# Side-chain substitutions in a minibinder against a DUF1264 protein

A tyrosine stood out from a strand of the target, a DUF1264 domain-containing protein from Pentapetalae, with aromatic rings of an 89-residue minibinder gathered around it. The binder's C-terminal strand paired with this target strand, while its third and fourth helices lay against neighbouring surfaces.

Target sequence: MTRQVEAHHYCGHQNEDMRQCLIYDSPDADARLIGLEYIVSENLFLGLPDEEKPLWHSHEYEIKSGVLFMPGVPGPIERHDLEKVAKTYGKVFHFWQVDKGNNLPLGLPQIMMALTSDGQLDEDFLRGVEKRYGISVNKERENRAHITGPTHGIHPLANGGGKGLITELREVDCKPTDSVPRVFV

Starting binder sequence: MVSEEDKKKMDELKKKVRKELKKGNLKEVAKLIEEYIPKIEDENIREVLTIAKALLEANIDNFDAGLMKYFKFLIENNAIKYAGIKKIP

Predicted complex (target, then binder):
């Protein structure tokens, strides 16, 4: 079973092509800060080096399936914004793996993947989210049928290039820099 | 790129919103946002203001501390909130 986490993203506009988000584990005032996201326009994503592209996920499925939503916002207002977000790509790292139950943000930051197709979402987890927020993903899927994703389709290298990704550290020798003169010793 | 005039208008709005929030005048806050939306040129700022107004009005009779934190974040940081589910590799 793939581990899945509910996440609350507070996203500000850095510029017209980029948003930057703080990620919390609940909507509550005392929620834990668990991660970060950068969101880029399709145009910025297409200009990335190919080796960078797998770190980014498309928002198309998350929006069209109904699993990504804007709590407390009326549906028509919500869908208007989601039409724009559906064309974007995001890169997400979580520093706190809250599903492991640790009381501190232990371990390495891990890249978080988007759901990309039907069958990936744990049904019991989904029913819990629907109940807590009073939403129906099936109803949202119907209401969002008109929304389209990236203009050129989801890039094949996005979403991990179809693979999972994990963070590891590699030990390297730290070299003193010899390129800067030591003229004031 | 946000113009200097938009920045000035947003600073004016933020000051007025802070004042009315301290008084608990949520309906007046919604009216202030409505007044300022047509004054803003930047489409992203207008969108955030539209969402903030809709959030406030839809929840005006049950505006708890969490919603207040969320609303203040939207207004002060030109920000939007999403909830979703992510996969852990």
């Amino acid at each position: 079973m793939t581990r899945q986490v509910e996440a609350h993203h507070y996203c500000g506009h850095q510029n017209e092509d980029m948003r930057q988000c703080l990620i919390y584990d609940s909507p509550d005032a005392d929620a834990r800060l668990i991660g970060l996201e950068y969101i880029v326009s399709e145009n910025l994503f297409l200009g990335l080096p190919d080796e960078e592209k797998p770190l980014w996920h498309s928002h198309e499925y998350e929006i069209k399936s109904g699993v990504l939503f804007m709590p407390g916002v009326p549906g028509p207002i919500e869908r208007h914004d989601l039409e724009k977000v559906a064309k974007t790509y995001g890169k997400v790292f979580h520093f706190w793996q809250v599903d492991k139950g640790n009381n501190l943000p232990l371990g390495l930051p891990q890249i978080m993947m988007a759901l990309t197709s039907d069958g990936q979402l744990d049904e019991d987890f989904l029913r819990g989210v629907e109940k807590r927020y009073g939403i129906s993903v099936n109803k949202e899927r119907e209401n969002r049928a008109h929304i389209t994703g990236p203009t050129h389709g989801i890039h094949p290298l996005a979403n991990g290039g179809g693979k999972g990704l994990i963070t590891e550290l590699r030990e390297v020798d730290c070299k003193p820099t010899d390129s800067v003169p030591r003229v004031f010793v | 790129m946000v113009s200097e005039e938009d920045k000035k208008k947003m600073d004016e709005l933020k000051k007025k919103v802070r004042k009315e929030l301290k008084k608990g005048n949520l309906k007046e806050v919604a009216k202030l946002i409505e007044e300022y939306i047509p004054k803003i040129e930047d489409e992203n700022i207008r969108e955030v203001l539209t969402i903030a107004k809709a959030l406030l009005e839809a929840n005006i009779d049950n505006f708890d501390a969490g919603l207040m934190k969320y609303f203040k974040f939207l207004i002060e940081n030109n920000a939007i909130k999403y909830a979703g589910i992510k996969k852990i590799p």

All structures and outcomes here were computed, and none was tested at the bench. Each mutant was compared with its parent, the best design up to that point.

## Ala58 to Gly and Ala83 to Gly

Binder Ala58, in the third helix, rested on target Pro74, and Ala83, in the strand, sat against target His8, Phe69 and Pro71. Changing both to glycine was predicted to be severely damaging. No reliable binding arrangement emerged, perhaps because glycine both removes packing surface and loosens the backbone.

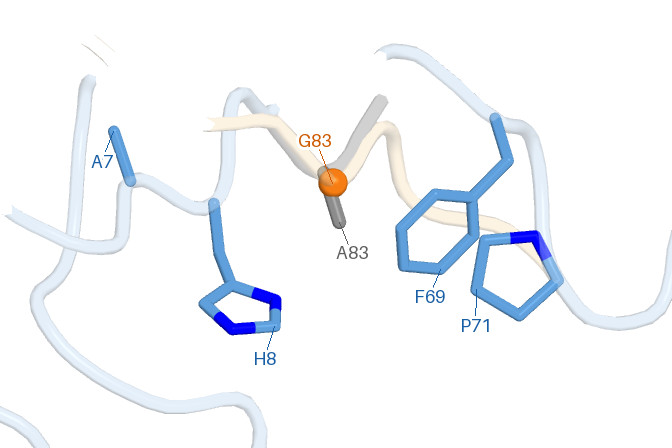
Ala83 to Gly, with the old side chain in gray, the new residue in orange and target Ala7, His8, Phe69 and Pro71 in blue. Dashes in these pictures mark polar contacts in a single prediction; some don't hold up in repeat predictions, and the text doesn't count them.

## Asn78 to Pro and Lys86 to Leu

The binder's loop residue Asn78 shared a backbone hydrogen bond with target His13. Lys86, in the strand, formed a salt bridge with target Glu62 and a hydrogen bond with target His57. Predicted affinity decreased. All of these bonds disappeared, although leucine packed against target Ala7, Val92 and Met112. Proline, which lacks a backbone NH, may have suited the loop poorly.

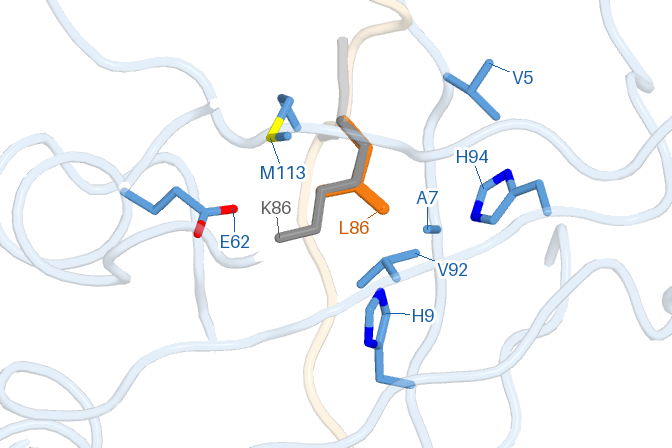
Lys86 to Leu near target Val5, Ala7, Glu62 and Val92.

## Lys87 to Asn

In the binder's strand, Lys87 lay against target Thr2, Met113 and Leu115. Asparagine was predicted to be neutral. It kept the backbone bond to target Met113 and exchanged the Thr2 contact for a hydrogen bond to target Gln4, apparently an even trade.

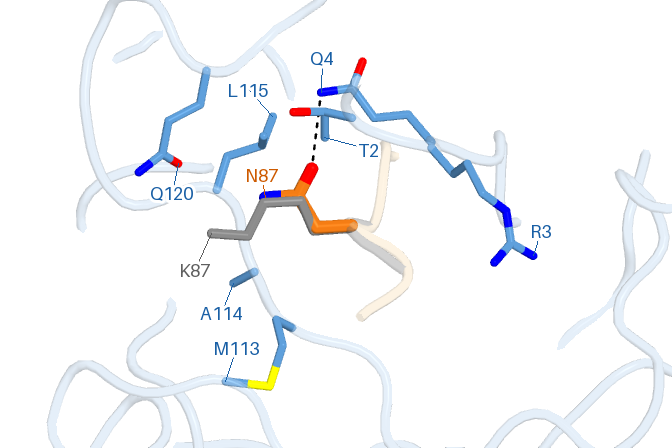
Lys87 to Asn near target Thr2, Gln4, Met113 and Leu115.

## Glu47 to Trp

Glu47, in the binder's third helix, formed a salt bridge with target Lys84 but also sat close to the negatively charged target Asp81. With tryptophan, the modelled interaction got stronger, and this mutant became the parent. The ring covered target Ile77, His80 and Asp81 and hydrogen-bonded to that aspartate. Broader packing and relief of charge repulsion probably outweighed the lost salt bridge.

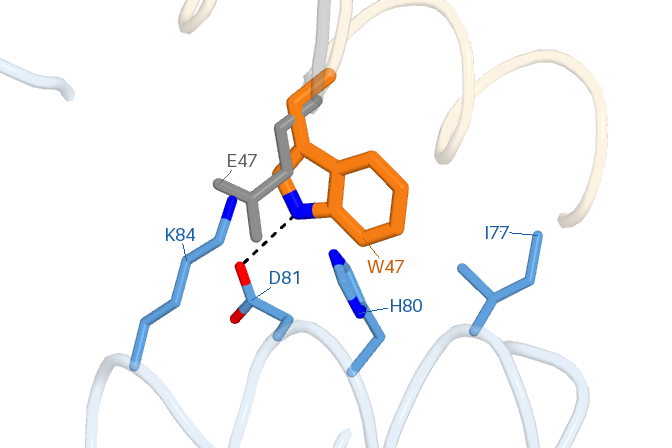
Glu47 to Trp beside target Ile77, His80, Asp81 and Lys84.

## Ile51 to Asn and Lys86 to Leu

Binder Ile51, in the third helix, now only grazed target Met70, Val73, Ile77 and Asp81, while Lys86 still paired with target Glu62. The substitutions were predicted to impair binding. Leucine gave up the salt bridge, and the helix lost contacts with target Gly72 and Pro74. A polar asparagine may have fitted badly beside this largely hydrophobic patch.

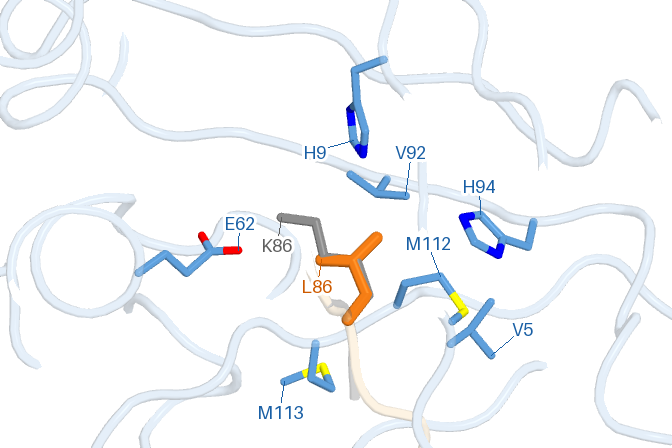
Lys86 to Leu near target Glu62, Val92 and Met112.

## Ile85 to Glu

From the binder's strand, Ile85 reached among target Leu115, Leu121, Phe125 and Val129. Glutamate was predicted to be highly deleterious, and the binder could no longer be placed with confidence. The likely cause was the cost of burying a charge among nonpolar side chains.

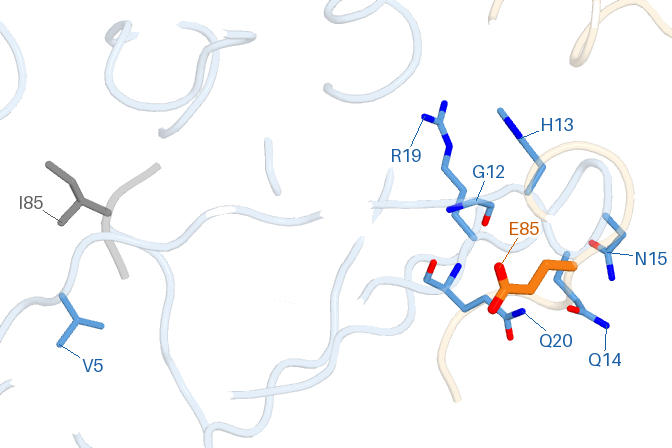
Ile85 to Glu, overlaid on the parent's pose, with target Val5, His13, Gln14 and Arg19.

## Lys86 to Leu and Lys87 to Arg

Of these adjacent binder lysines, the first bonded to target His57 and Glu62, and the second touched target Thr2, Met113 and Leu115. Predicted affinity increased, and both substitutions were carried forward. Leucine retained contact with target Met112, while arginine added packing and a hydrogen bond to the backbone of target Ala114. Arginine's several hydrogen-bond donors may have helped, but neither substitution was tested alone.

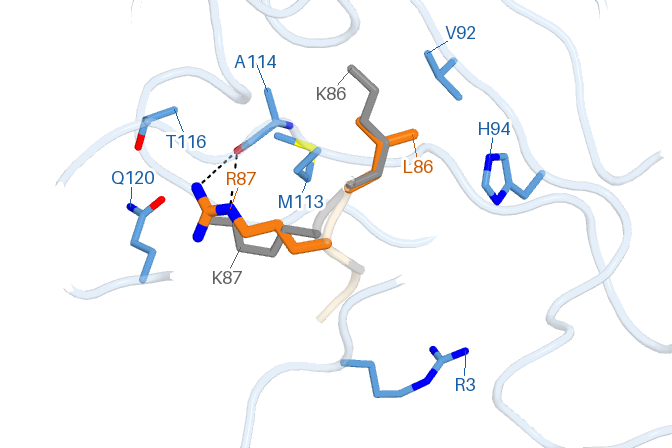
Lys86 to Leu and Lys87 to Arg near target Val92, Met113 and Ala114.

## Trp47 to Glu

Binder Trp47 lay across target Ile77, His80 and Asp81. Restoring glutamate weakened the modelled interaction. The salt bridge to target Lys84 returned, but so did the closeness to Asp81's like charge, supporting the idea that this target helix suited a large, uncharged partner.

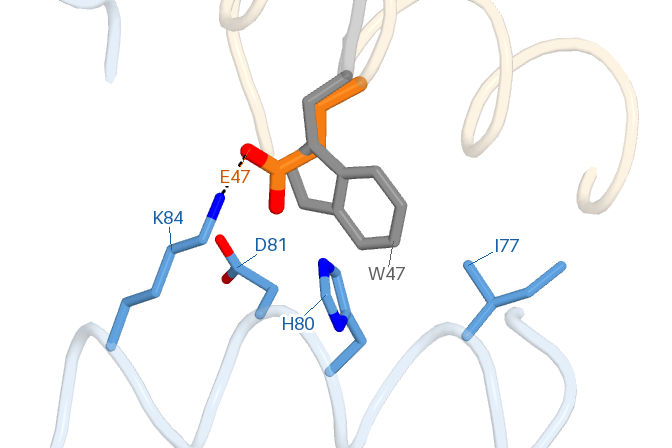
Trp47 to Glu beside target Ile77, His80, Asp81 and Lys84.

## Asn59 to Gly and Gly66 to Ser

Asn59, in the binder's third helix, hydrogen-bonded to the backbone of target Gly72, and Gly66, in the fourth, brushed target Pro27. Predicted affinity decreased sharply, and no dependable complex was obtained. A lost hydrogen bond or crowding by serine could have been responsible, but there were no trustworthy contacts to check.

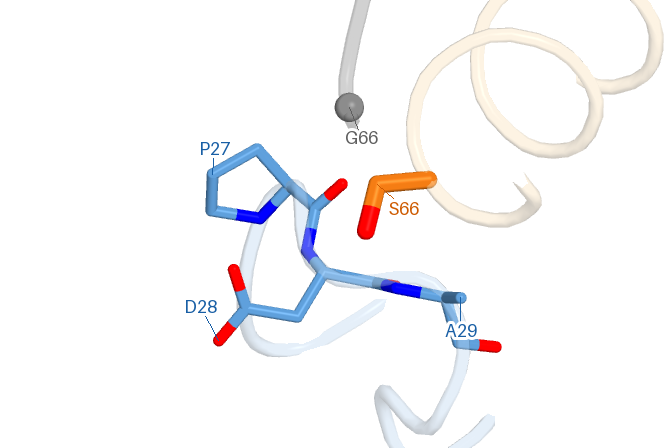
Gly66 to Ser, overlaid on the parent's pose, with target Pro27, Asp28 and Ala29.

## Trp47 to Glu and Tyr82 to Phe

Binder Trp47 and the strand residue Tyr82 both hydrogen-bonded to target Asp81. The tyrosine also bonded to target Arg19 and nestled among target Cys11, Leu68, Met70, Leu82 and Val85. This pair of substitutions was predicted to be damaging. Phenylalanine kept the hydrophobic contacts but lacked the hydroxyl's bonds. Because Glu47 alone had already been unfavorable, the hydroxyl's worth remained uncertain.

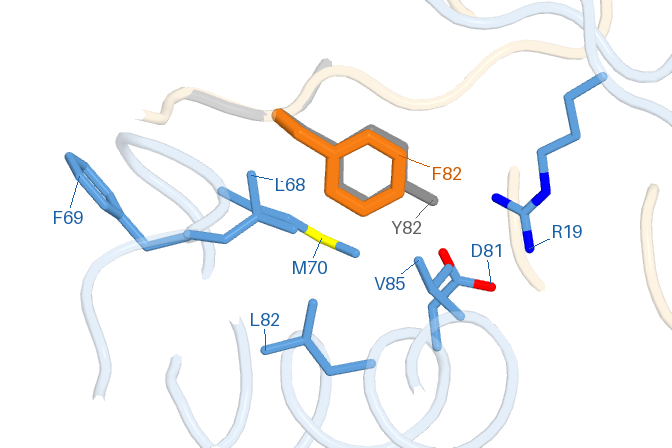
Tyr82 to Phe among target Arg19, Leu68, Met70 and Asp81.

## Met1 to Phe and Leu55 to Tyr

The binder's N-terminal Met1 had no lasting target contact, and Leu55, in the third helix, touched target Gly72. The modelled interaction got much weaker. Tyrosine still met Gly72, phenylalanine skimmed target Gln14 and Asn15, and binder Tyr82 lost some packing. The bulkier ring at position 55 may have shifted the binder, though the contacts hardly explained so large an effect.

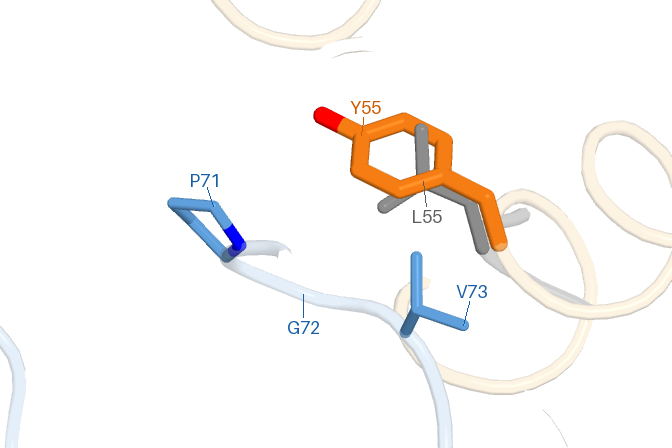
Leu55 to Tyr beside target Pro71, Gly72 and Val73.

## Leu86 to His

Binder Leu86 touched target Met112 and paired through its backbone with target Val5. Histidine was predicted to be tolerated, without a gain, so leucine stayed. The ring packed more widely and hydrogen-bonded to target His9 and His94. Stripping water from a polar side chain may have cost as much as these contacts returned.

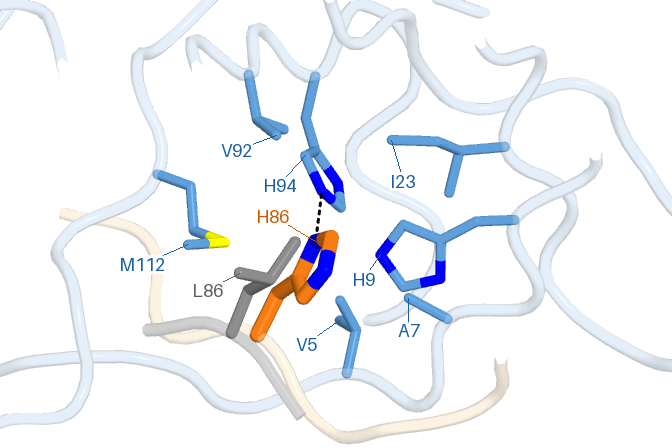
Leu86 to His among target His9, Ile23, Val92 and His94.

## Lys69 to Phe and Lys81 to Trp

Lys69, in the binder's fourth helix, touched target Ala29, and Lys81, in its strand, lay on target His8 and Tyr10. The aromatic replacements were predicted to impair binding greatly. Phenylalanine made only glancing contact with target Pro27, whereas tryptophan hydrogen-bonded to target His8 and reached Pro27 and Pro71. These added contacts did not explain the decline, although excess bulk was one possibility.

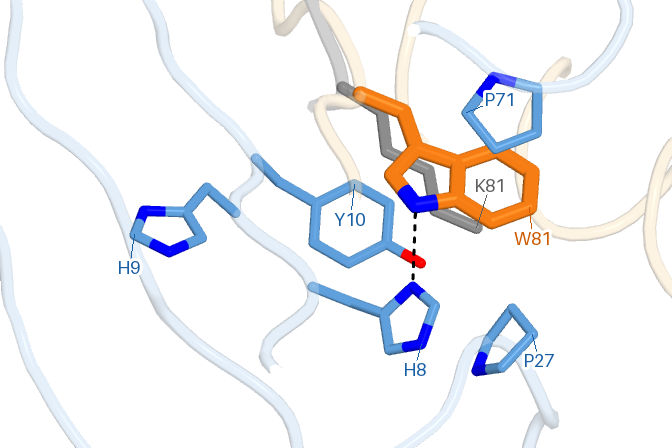
Lys81 to Trp near target His8, Tyr10, Pro27 and Pro71.

## Ile85 to Leu and Ile88 to Met

Along the binder's strand, Ile85 contacted target Leu115, Leu121 and Phe125, and Ile88 contacted target Arg3 and Met112. The mutant was predicted to be deleterious. Leucine exchanged target Leu115 for Glu6, and methionine added target Val5 and Gln97. Isoleucine's branching near the backbone favors strands, so losing it at either position may have mattered.

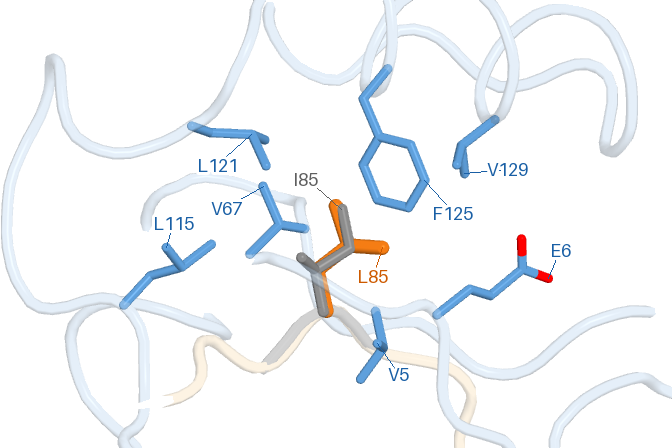
Ile85 to Leu among target Glu6, Leu115, Leu121 and Phe125.

## Arg87 to Asn and Pro89 to Ile

Binder Arg87 engaged target Thr2, Met113 and Ala114, and the terminal Pro89 rested on target Gly164. Predicted affinity was essentially unchanged, and the parent was retained. Isoleucine kept the Gly164 contact, and asparagine again bonded to target Gln4, suggesting that arginine's bond to Ala114 was replaceable.

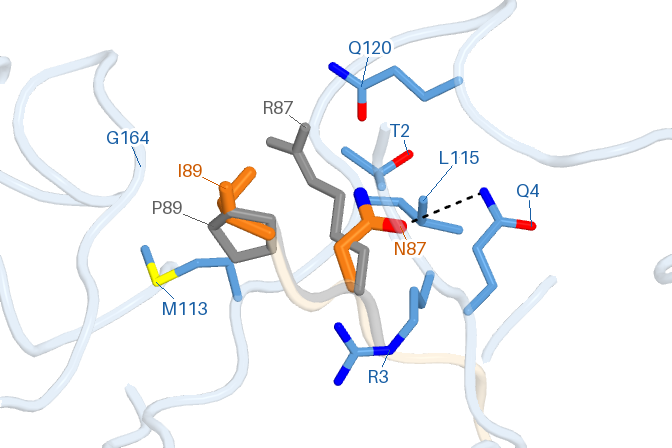
Arg87 to Asn and Pro89 to Ile near target Gln4, Met113 and Gly164.

## Tyr70 to Ser and Lys81 to Pro

Tyr70, in the binder's fourth helix, and Lys81, in its strand, both leaned on target Tyr10, and the lysine also touched target His8. Together the substitutions were predicted to be advantageous, and the mutant became the parent. Serine scarcely reached Tyr10, but proline and binder Lys69 packed against it, while binder Ile51 and Leu55 gained contact with target Val73. Smaller side chains may have let the binder settle closer, though their separate effects were unknown.

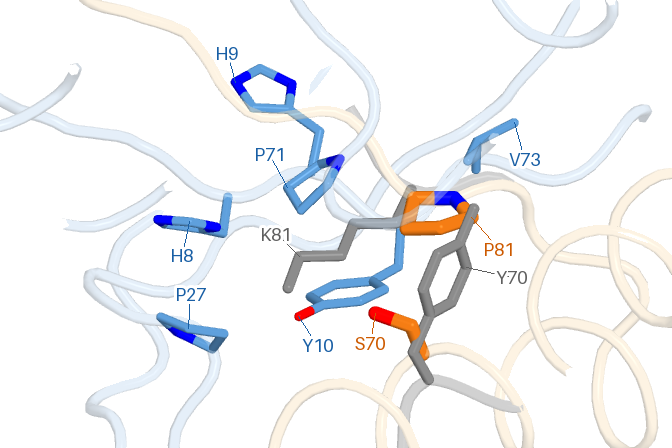
Tyr70 to Ser and Lys81 to Pro near target His8, Tyr10 and Val73.

## Phe73 to Glu and Tyr82 to Asn

Phe73, in the binder's fourth helix, met target Tyr10 and Tyr24, while Tyr82 filled its pocket and bonded to target Arg19 and Asp81. The modelled interaction got weaker. Glutamate retained only target Tyr10, and asparagine kept only its backbone bond and contact with target Leu68. Smaller polar groups probably could not replace the aromatic surfaces.

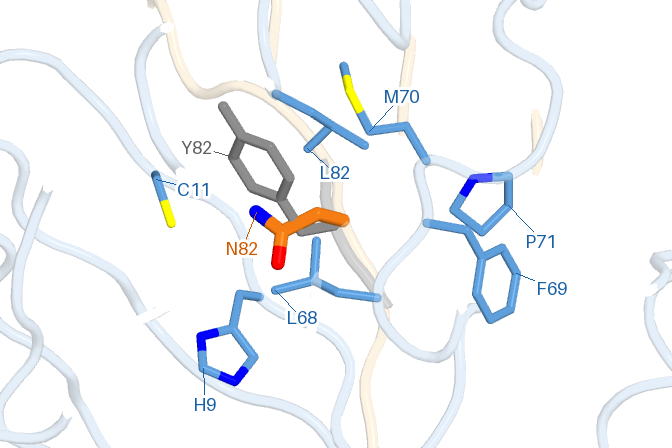
Tyr82 to Asn among target His9, Cys11, Leu68 and Met70.

## Trp47 to Glu and Ala83 to Val

Binder Trp47 covered target Ile77, His80 and Asp81, and Ala83 touched target His8, Phe69 and Pro71. The combination was predicted to be neutral and was not kept. Glutamate again sat between target Asp81 and Lys84, while valine preserved alanine's contacts and added target Glu6. Since Glu47 had been unfavorable earlier, valine may have compensated, but it was never tried alone.

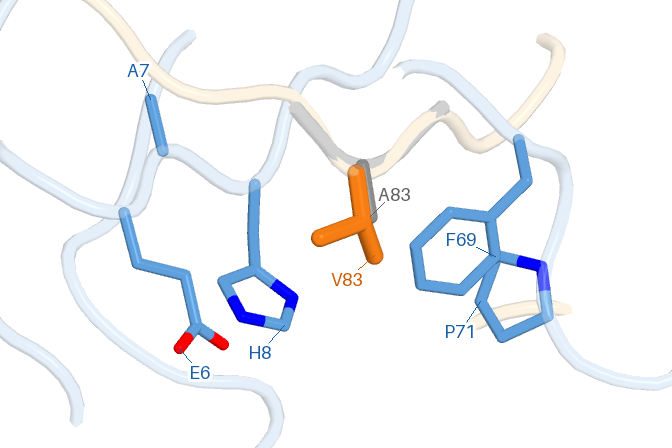
Ala83 to Val near target Glu6, His8, Phe69 and Pro71.

## The resulting design

The best design overall combined Glu47 to Trp, Tyr70 to Ser, Lys81 to Pro, Lys86 to Leu and Lys87 to Arg. Its interface was modelled with confidence, and its predicted binding was far better than that of the starting design.

Final binder sequence: MVSEEDKKKMDELKKKVRKELKKGNLKEVAKLIEEYIPKIEDENIRWVLTIAKALLEANIDNFDAGLMKSFKFLIENNAIPYAGILRIP

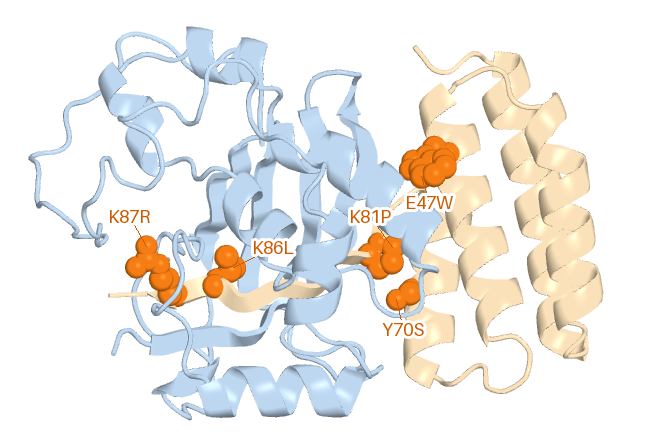
The whole final complex, with the target in pale blue, the binder in pale orange and side chains that differ from the start as orange spheres.

## What this target wants from a binder

The predictions favored a binder strand, spanning positions 80 to 88, whose backbone paired with the target from Arg3 to Cys11. On that strand they favored isoleucine at 85, facing the hydrophobic patch around target Leu121 and Phe125, and tyrosine at 82, supplying both a ring for packing and a hydroxyl for target Arg19 and Asp81. At binder position 47, tryptophan in place of glutamate was the clearest single gain.

Other preferences rested mostly on paired substitutions and were less certain. Around target Tyr10, the predictions favored binder Phe73 with compact residues at 70 and 81. Binder position 83 accepted alanine or valine, 86 accepted leucine or histidine, and 87 accepted several polar side chains.

The predictions argued against an acidic side chain at binder position 85 or beside target Asp81. They also disfavored the mutants carrying glycine at 58, 59 or 83, proline at 78, asparagine at 51, or large rings at 55, 69 or 81. Extra contacts alone did not ensure higher predicted affinity, which seemed to depend on each side chain matching the size and polarity of the surface it faced.